An arginine on a strand of this Microbacteriaceae N-acetyltransferase reaches toward the starting nanobody and meets acidic side chains from both CDR2 and CDR3. Around it lie histidines, small polar residues and an aromatic patch. Every structure and outcome described here is a computational prediction, with nothing measured at the bench.

Target: MASYTSESAAKLDGFFIEHRAAEHRFVLLHDQASAATEPAARSDEAAPSREEIGHARYHLIGDDAIDFNGTFVSPPYRGTGLSELLAHHIVTHEVTQGRRMQASCWYIEEYLARHPELTSDRA

Starting nanobody: EVQLLESGGGLVQPGGSLRLSCAASGRTSSIIYMAWFRQAPGKERELVSEIYNDGTTYYADSVKGRFTISRDNSKNTLYLQMNSLKPEDTAVYYCNAVLPDGYWHEEYWGQGTLVTVSS

Structure prediction before any mutation:
């Protein structure tokens, strides 16, 4: 079972995170071309696509706070470290700068509790 | 699981009004918040408004003061009242509902309803 501890390692297997600012979310994507098996299994459909396998949602509260209100990772990708990379990405992203972080979603709330250094420098 | 069905879209002149509805069925008592998104041709999907179970709302800056989100829990129906419509409001509008699933928040989407604002 693959286990990822950095975004650089995840990118080698085609996993990456994209900010969709208009949707107020970050999406976790899997580029299936990077995860292709042996060349003999190549599809003629020519549909190399980025599969959305997870996301983290937020909304901005005035100018001074941000709430993380939804996190999802597709079941096959749980327990791989990808959800932790997604959580780290959003809570350290520039969208949070100058804002108090709060989490109404349990996953991000627990992540921040495990990483108090990510919230103490901002208070 | 939840099924969502939007209605109320149509053609309207600038300055006009429409009211969108989204009927929810299934495990609707588990919904923690609902939202409207929209996607115009050739543009990325954007969040329009959210409403939580406690009545707390959020609106995108582009629609503040013109759109009102509401929810009738007895009918399991989400509404979007759209007033002072502009050509840039032309889009397919999608209903979105969020339910808890242990650690995670599962999303459900409707199929969309088209709003066209044309002068």
């Amino acid at each position: 079972m693959a286990s990822y501890t950095s975004e650089s390692a995840a990118k080698l297997d085609g996993f990456f995170i994209e900010h969709r600012a208009a949707e107020h979310r970050f999406v976790l994507l899997h580029d299936q071309a990077s995860a292709a098996t042996e060349p003999a299994a190549r599809s003629d459909e020519a549909a190399p696509s980025r599969e959305e396998i997870g996301h983290a949602r937020y909304h901005l509260i005035g100018d001074d706070a941000i709430d993380f209100n939804g996190t999802f990772v597709s079941p096959p990708y749980r327990g791989t470290g990808l959800s932790e990379l997604l959580a780290h990405h959003i809570v350290t992203h520039e969208v949070t700068q100058g804002r108090r972080m709060q989490a109404s979603c349990w996953y991000i709330e627990e992540y921040l509790a495990r990483h108090p250094e990510l919230t103490s420098d901002r208070a | 699981e939840v099924q969502l069905l939007e209605s109320g879209g149509g053609l309207v002149q600038p300055g006009g009004s429409l009211r969108l509805s989204c009927a929810a069925s299934g495990r609707t008592s588990s919904i923690i918040y609902m939202a409207w998104f929209r996607q115009a041709p050739g543009k990325e999907r954007e969040l329009v408004s959210e409403i939580y179970n406690d009545g707390t709302t959020y609106y995108a800056d582009s629609v503040k003061g013109r759109f009102t989100i509401s929810r009738d829990n007895s009918k399991n129906t989400l509404y979007l009242q759209m007033n002072s419509l502009k050509p840039e409001d032309t889009a397919v509008y999608y209903c979105n509902a969020v339910l808890p699933d242990g650690y995670w928040h599962e999303e459900y989407w409707g199929q969309g309803t088209l709003v066209t604002v044309s002068s």

Numbering runs sequentially along each chain rather than following an antibody scheme. The arginine is target R57, and its partners are nanobody E50 and E107. Each design modifies the baseline, the best sequence so far.

What happens with T56S + W104Y? Nanobody T56, in CDR2, has no steady target contact, while W104, in CDR3, nestles among target T71, F72, V73, R78, S83 and Y107.

Result: The design outperforms the start in silico and becomes the baseline. Y104 keeps those neighbors and adds a hydrogen bond to S83, while S56 stays unengaged. Nanobody E50 also gains a hydrogen bond to target N69, and nanobody D101 a salt bridge to R78. The tyrosine hydroxyl plausibly helps, though the replacements cannot be credited separately.

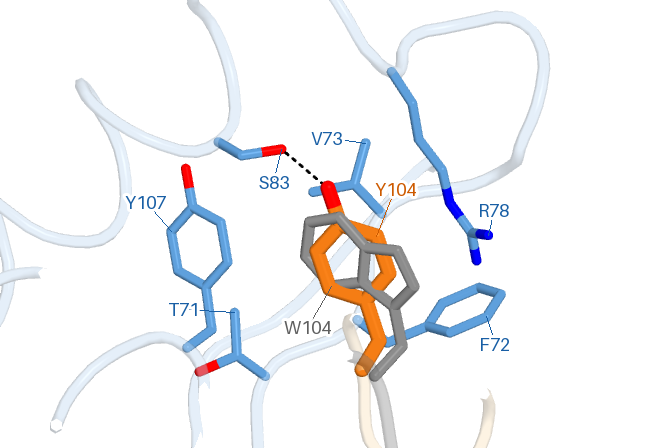
W104Y among target T71, F72, V73, R78, S83 and Y107, with the old side chain gray, the new one orange and target residues blue. Each close-up shows one of several predicted models, with close polar atoms joined by dashes; some don't hold up in repeat predictions, and the text doesn't count them.

How does S30G + Y104W fare? It changes a CDR1 serine with no lasting contact and replaces the tyrosine bonded to target S83.

Result: It ranks far worse. W104 packs as before but lacks the S83 bond, and hydrogen bonds from nanobody Y33 to target N69 and nanobody E50 to target H59 disappear. This fits a preference for tyrosine, although glycine might also loosen CDR1.

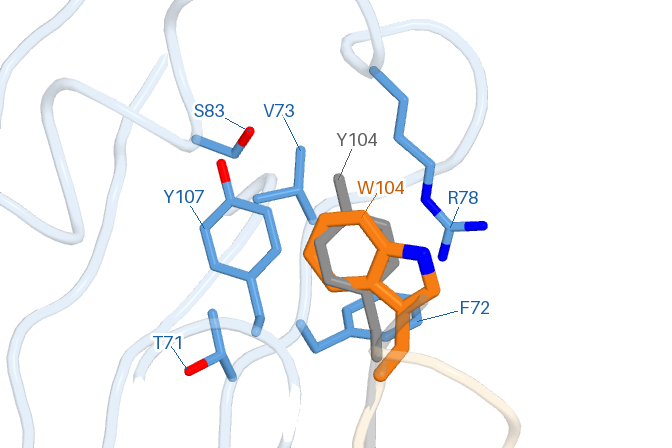
Y104W beside target F72, R78, S83 and Y107.

What does V98I do to a CDR3 valine that only grazes target R57?

Result: The replacement is predicted to be strongly deleterious, and no reliable binding pose emerges. The extra carbon may crowd the arginine, but there are no contacts to confirm that.

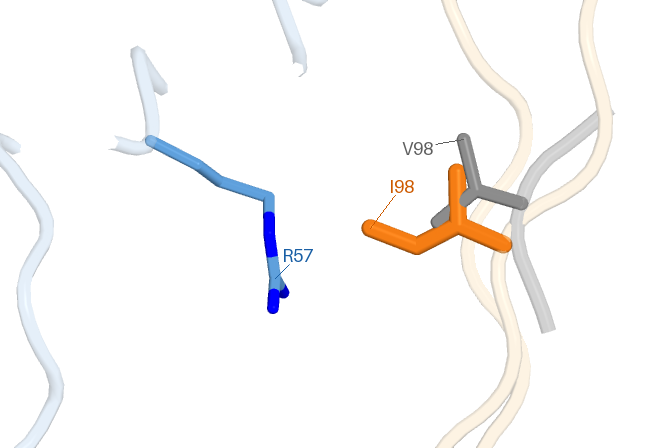
V98I next to target R57.

What about Y52F + Y104R? In CDR2, Y52 rests on target H59 and hydrogen-bonds to N69, while nanobody Y104 fills the site around target F72 and S83.

Result: The pair underperforms badly in silico, with no trustworthy placement on the target. Losing the hydroxyl at 52 could matter, as could exchanging a ring for a positive charge near target R78.

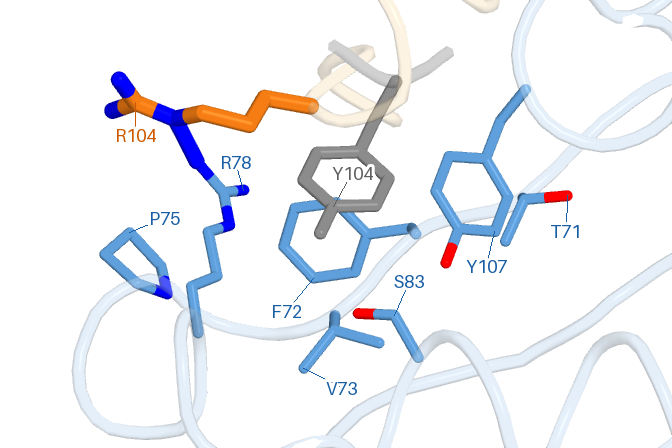
Y104R with target F72, P75, R78, S83 and Y107.

How does the interface respond to Y58F? In the baseline, this CDR2 tyrosine lies against target H59.

Result: The change is computed to be highly unfavorable. F58 still meets H59, while nanobody Y33 loses a hydrogen bond to target N69 and nanobody E107 gains one to target H55. These small shifts do not readily explain the drop.

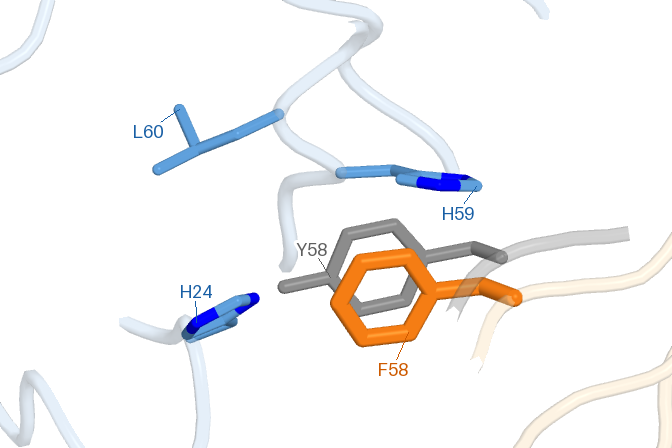
Y58F near target H24, H59 and L60.

What comes of V98L + Y103F? Both CDR3 residues make only glancing contact, V98 with target R57 and Y103 with target W106 and Y107.

Result: This design ranks much worse. L98 now presses on R57 and F103 on Y107, but nanobody Y33 loses its packing and hydrogen bonds with target N69. The larger leucine may disturb that neighborhood, though either replacement could be responsible.

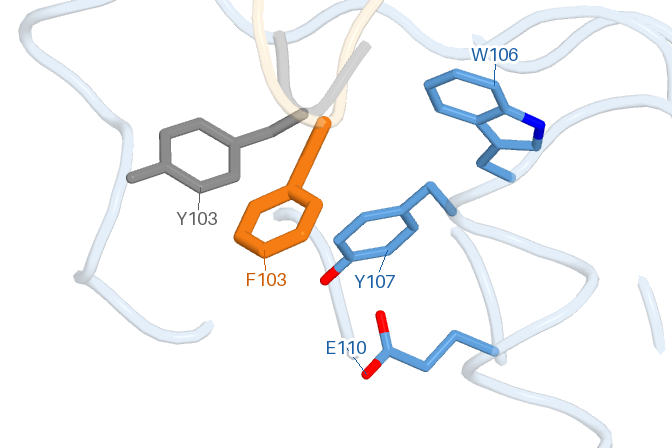
Y103F alongside target W106, Y107 and E110.

Where does Y58N + Y104L land? It exchanges the nanobody rings that contact target H59 and the site around target F72 and S83.

Result: It falls far below the baseline in silico, and the complex cannot be modelled with confidence. Both smaller side chains probably offer less packing surface, and leucine has no hydroxyl for S83.

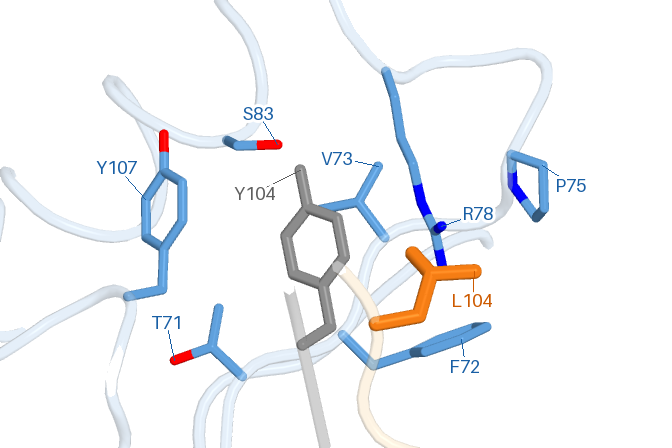
Y104L laid onto the earlier design's pose, with target F72, R78, S83 and Y107.

What is the effect of E107N? This CDR3 glutamate forms salt bridges with target R25 and R57 and leans on H55.

Result: The prediction is strongly unfavorable, without a dependable pose. A neutral amide cannot balance the arginines' charge, which is a likely contributor.

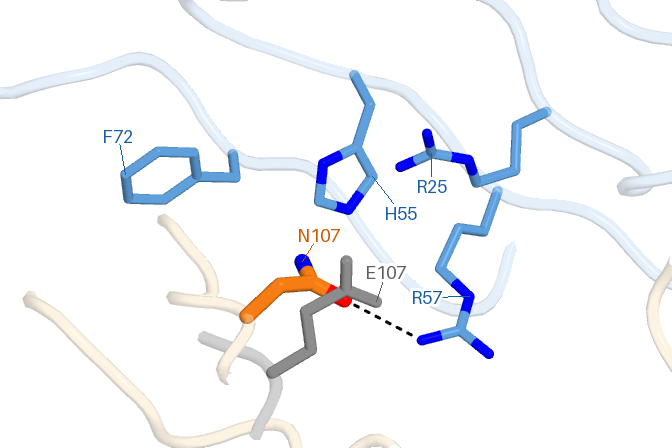
E107N facing target R25, H55, R57 and F72.

How does H105Y compare? The CDR3 histidine sits against target G70 and C105, and its backbone hydrogen-bonds to that of T71.

Result: It underperforms by a wide margin in silico. Y105 retains those contacts and adds a hydrogen bond to the backbone of target W106. However, nanobody Y33 and E50 lose bonds to target N69, and Y104 slips off target T71, suggesting that the bigger ring displaces its neighbors.

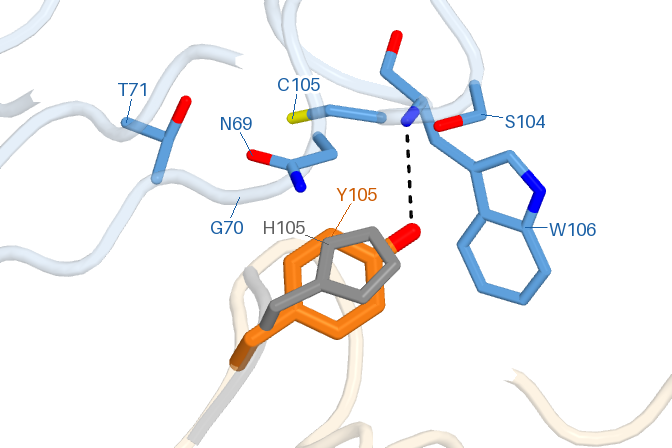
H105Y amid target N69, G70, T71, C105 and W106.

What if V98T puts a hydroxyl where the nanobody's valine brushes target R57?

Result: The replacement is predicted to be roughly neutral and is not kept. T98 hydrogen-bonds to R57, but nanobody N96 stops doing so, and Y33 loses a bond to target N69. A valine-sized residue seems to fit, with the polar gains and losses cancelling.

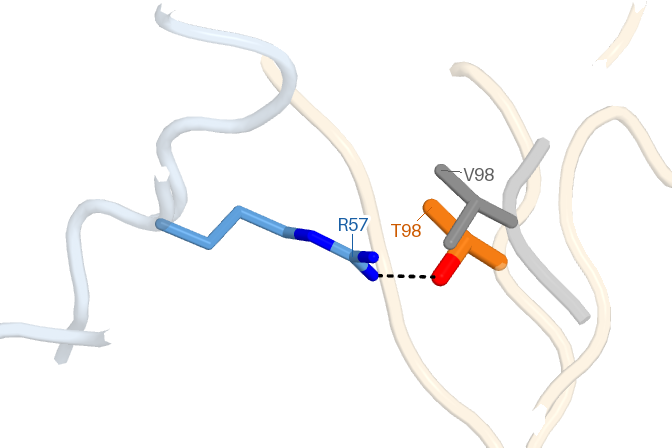
V98T beside target R57.

How does E107D fare, shortening the nanobody acid that pairs with target R25 and R57?

Result: It ranks far worse. The salt bridges survive, D107 adds a hydrogen bond to target H55, and nanobody Y103 gains a backbone bond to target Y107. Nanobody Y33 loses a bond to N69, but so it does in the neutral V98T. The contacts leave the result unexplained; perhaps the shorter reach strains the fit.

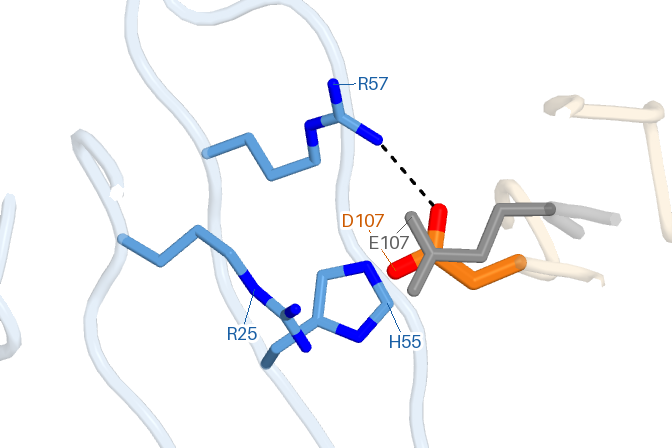
E107D with target R25, H55 and R57.

What does H105T do where the nanobody's histidine covers target G70 and C105?

Result: It is computed to be favorable and joins the baseline. T105 keeps the G70 contact and backbone pairing with T71, and adds a side-chain hydrogen bond to the T71 backbone. Nanobody Y58 shifts from target H59 to bond with H24, and nanobody Y103 pairs backbones with target Y107. A compact polar residue apparently suits this close approach between chains.

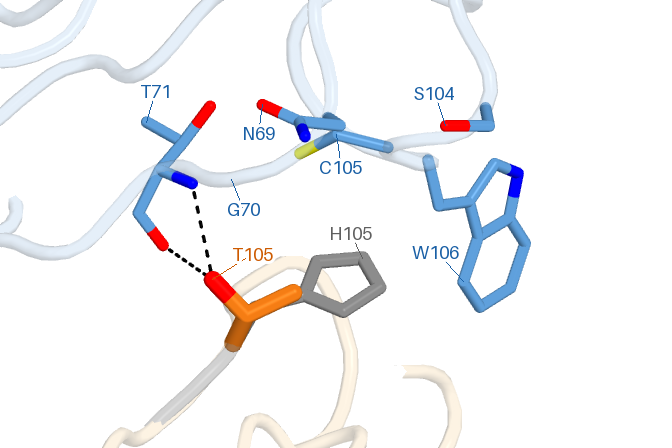
H105T among target N69, G70, T71 and C105.

What follows from T28I, at a CDR1 threonine with no persistent target contact?

Result: The design ranks about level, so threonine stays. I28 is equally unengaged, which probably accounts for the indifference despite minor contact shifts elsewhere.

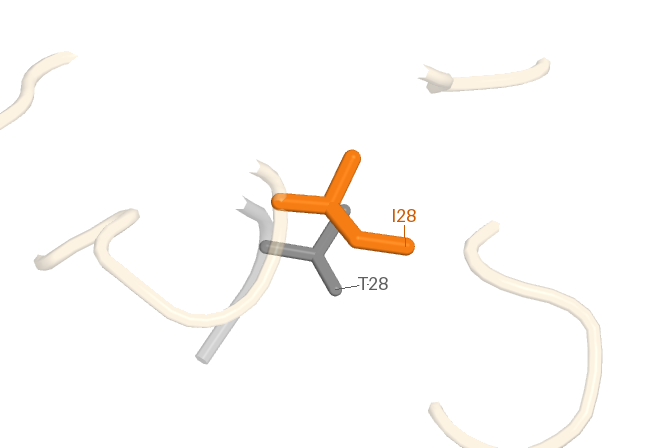
T28I, with no target residue near enough to draw.

How does Y52K play out? In the current baseline, this CDR2 tyrosine hydrogen-bonds to target H59 and N69 and rests against H59.

Result: Lysine is predicted to be beneficial and is carried forward. K52 forms a salt bridge with target D67 and a hydrogen bond with target S104. Nanobody Y33 gives up R57 and the N69 backbone to engage target H59 and D67. The likely gain is a flexible positive side chain reaching a previously unpaired acid.

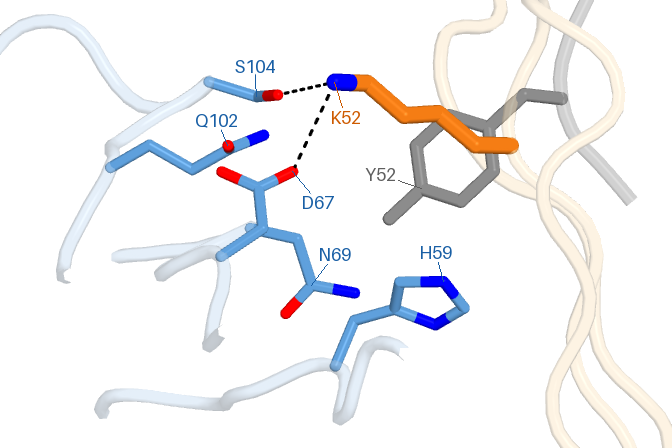
Y52K near target H59, D67, N69, Q102 and S104.

What happens with V98G + E107G? Nanobody V98 now sits against target R57, and E107 still bridges target R25 and R57.

Result: The design is computed to be very unfavorable. G98 has no steady contact, G107 merely skims target H55, and the salt bridges at 107 are gone. Lost charge pairing, lost packing and a floppier CDR3 could all contribute.

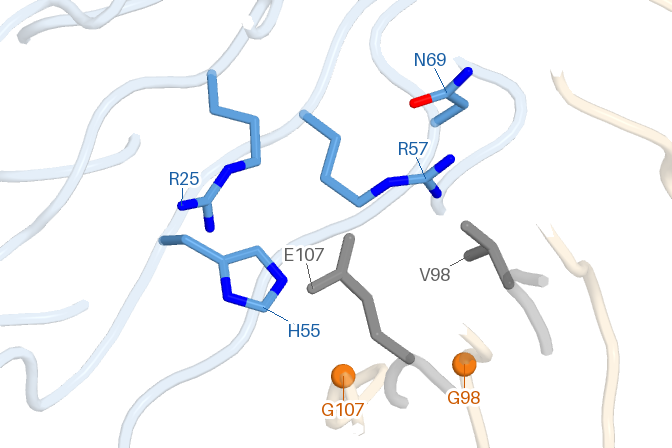
V98G + E107G with target R25, H55, R57 and N69.

The best design overall is Y52K + T56S + W104Y + H105T, which ranks far better than the start and has a confidently predicted interface.

Its sequence: EVQLLESGGGLVQPGGSLRLSCAASGRTSSIIYMAWFRQAPGKERELVSEIKNDGSTYYADSVKGRFTISRDNSKNTLYLQMNSLKPEDTAVYYCNAVLPDGYYTEEYWGQGTLVTVSS

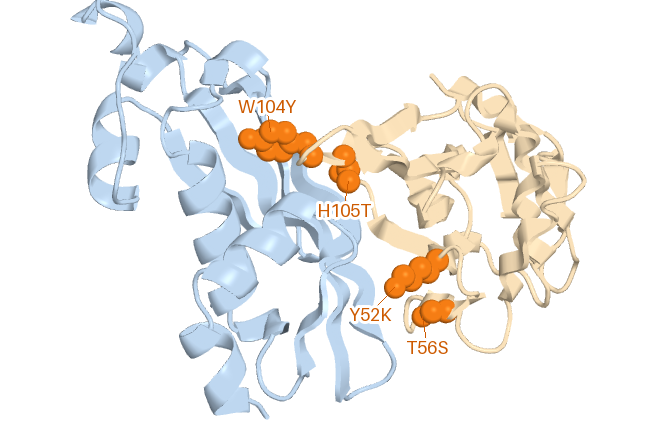
The whole final complex, with the target pale blue, the nanobody pale orange and side chains that differ from the start as orange spheres.

For this target, the predictions favor matched charges with enough reach: nanobody E107 toward target R25 and R57, and K52 toward target D67. In CDR3, they favor tyrosine at 104 for ring packing and a bond to target S83, a small hydrogen-bonding threonine at 105, and a valine-sized residue at 98. Tyrosine is also preferred at 58 in CDR2.

The modelled interface also relies on positions never varied here. Nanobody Y33, E50 and N96 engage the region around target R57, H59 and N69, while framework F37, R45 and L47 cover target A22 through H24. The predictions argue against shortening or neutralizing E107, enlarging 98 or 105, or removing the hydroxyl at 58, and every design that gives up Y104 ranks far worse. Added contacts alone are a poor guide, since several unfavorable designs gain them while losing others nearby.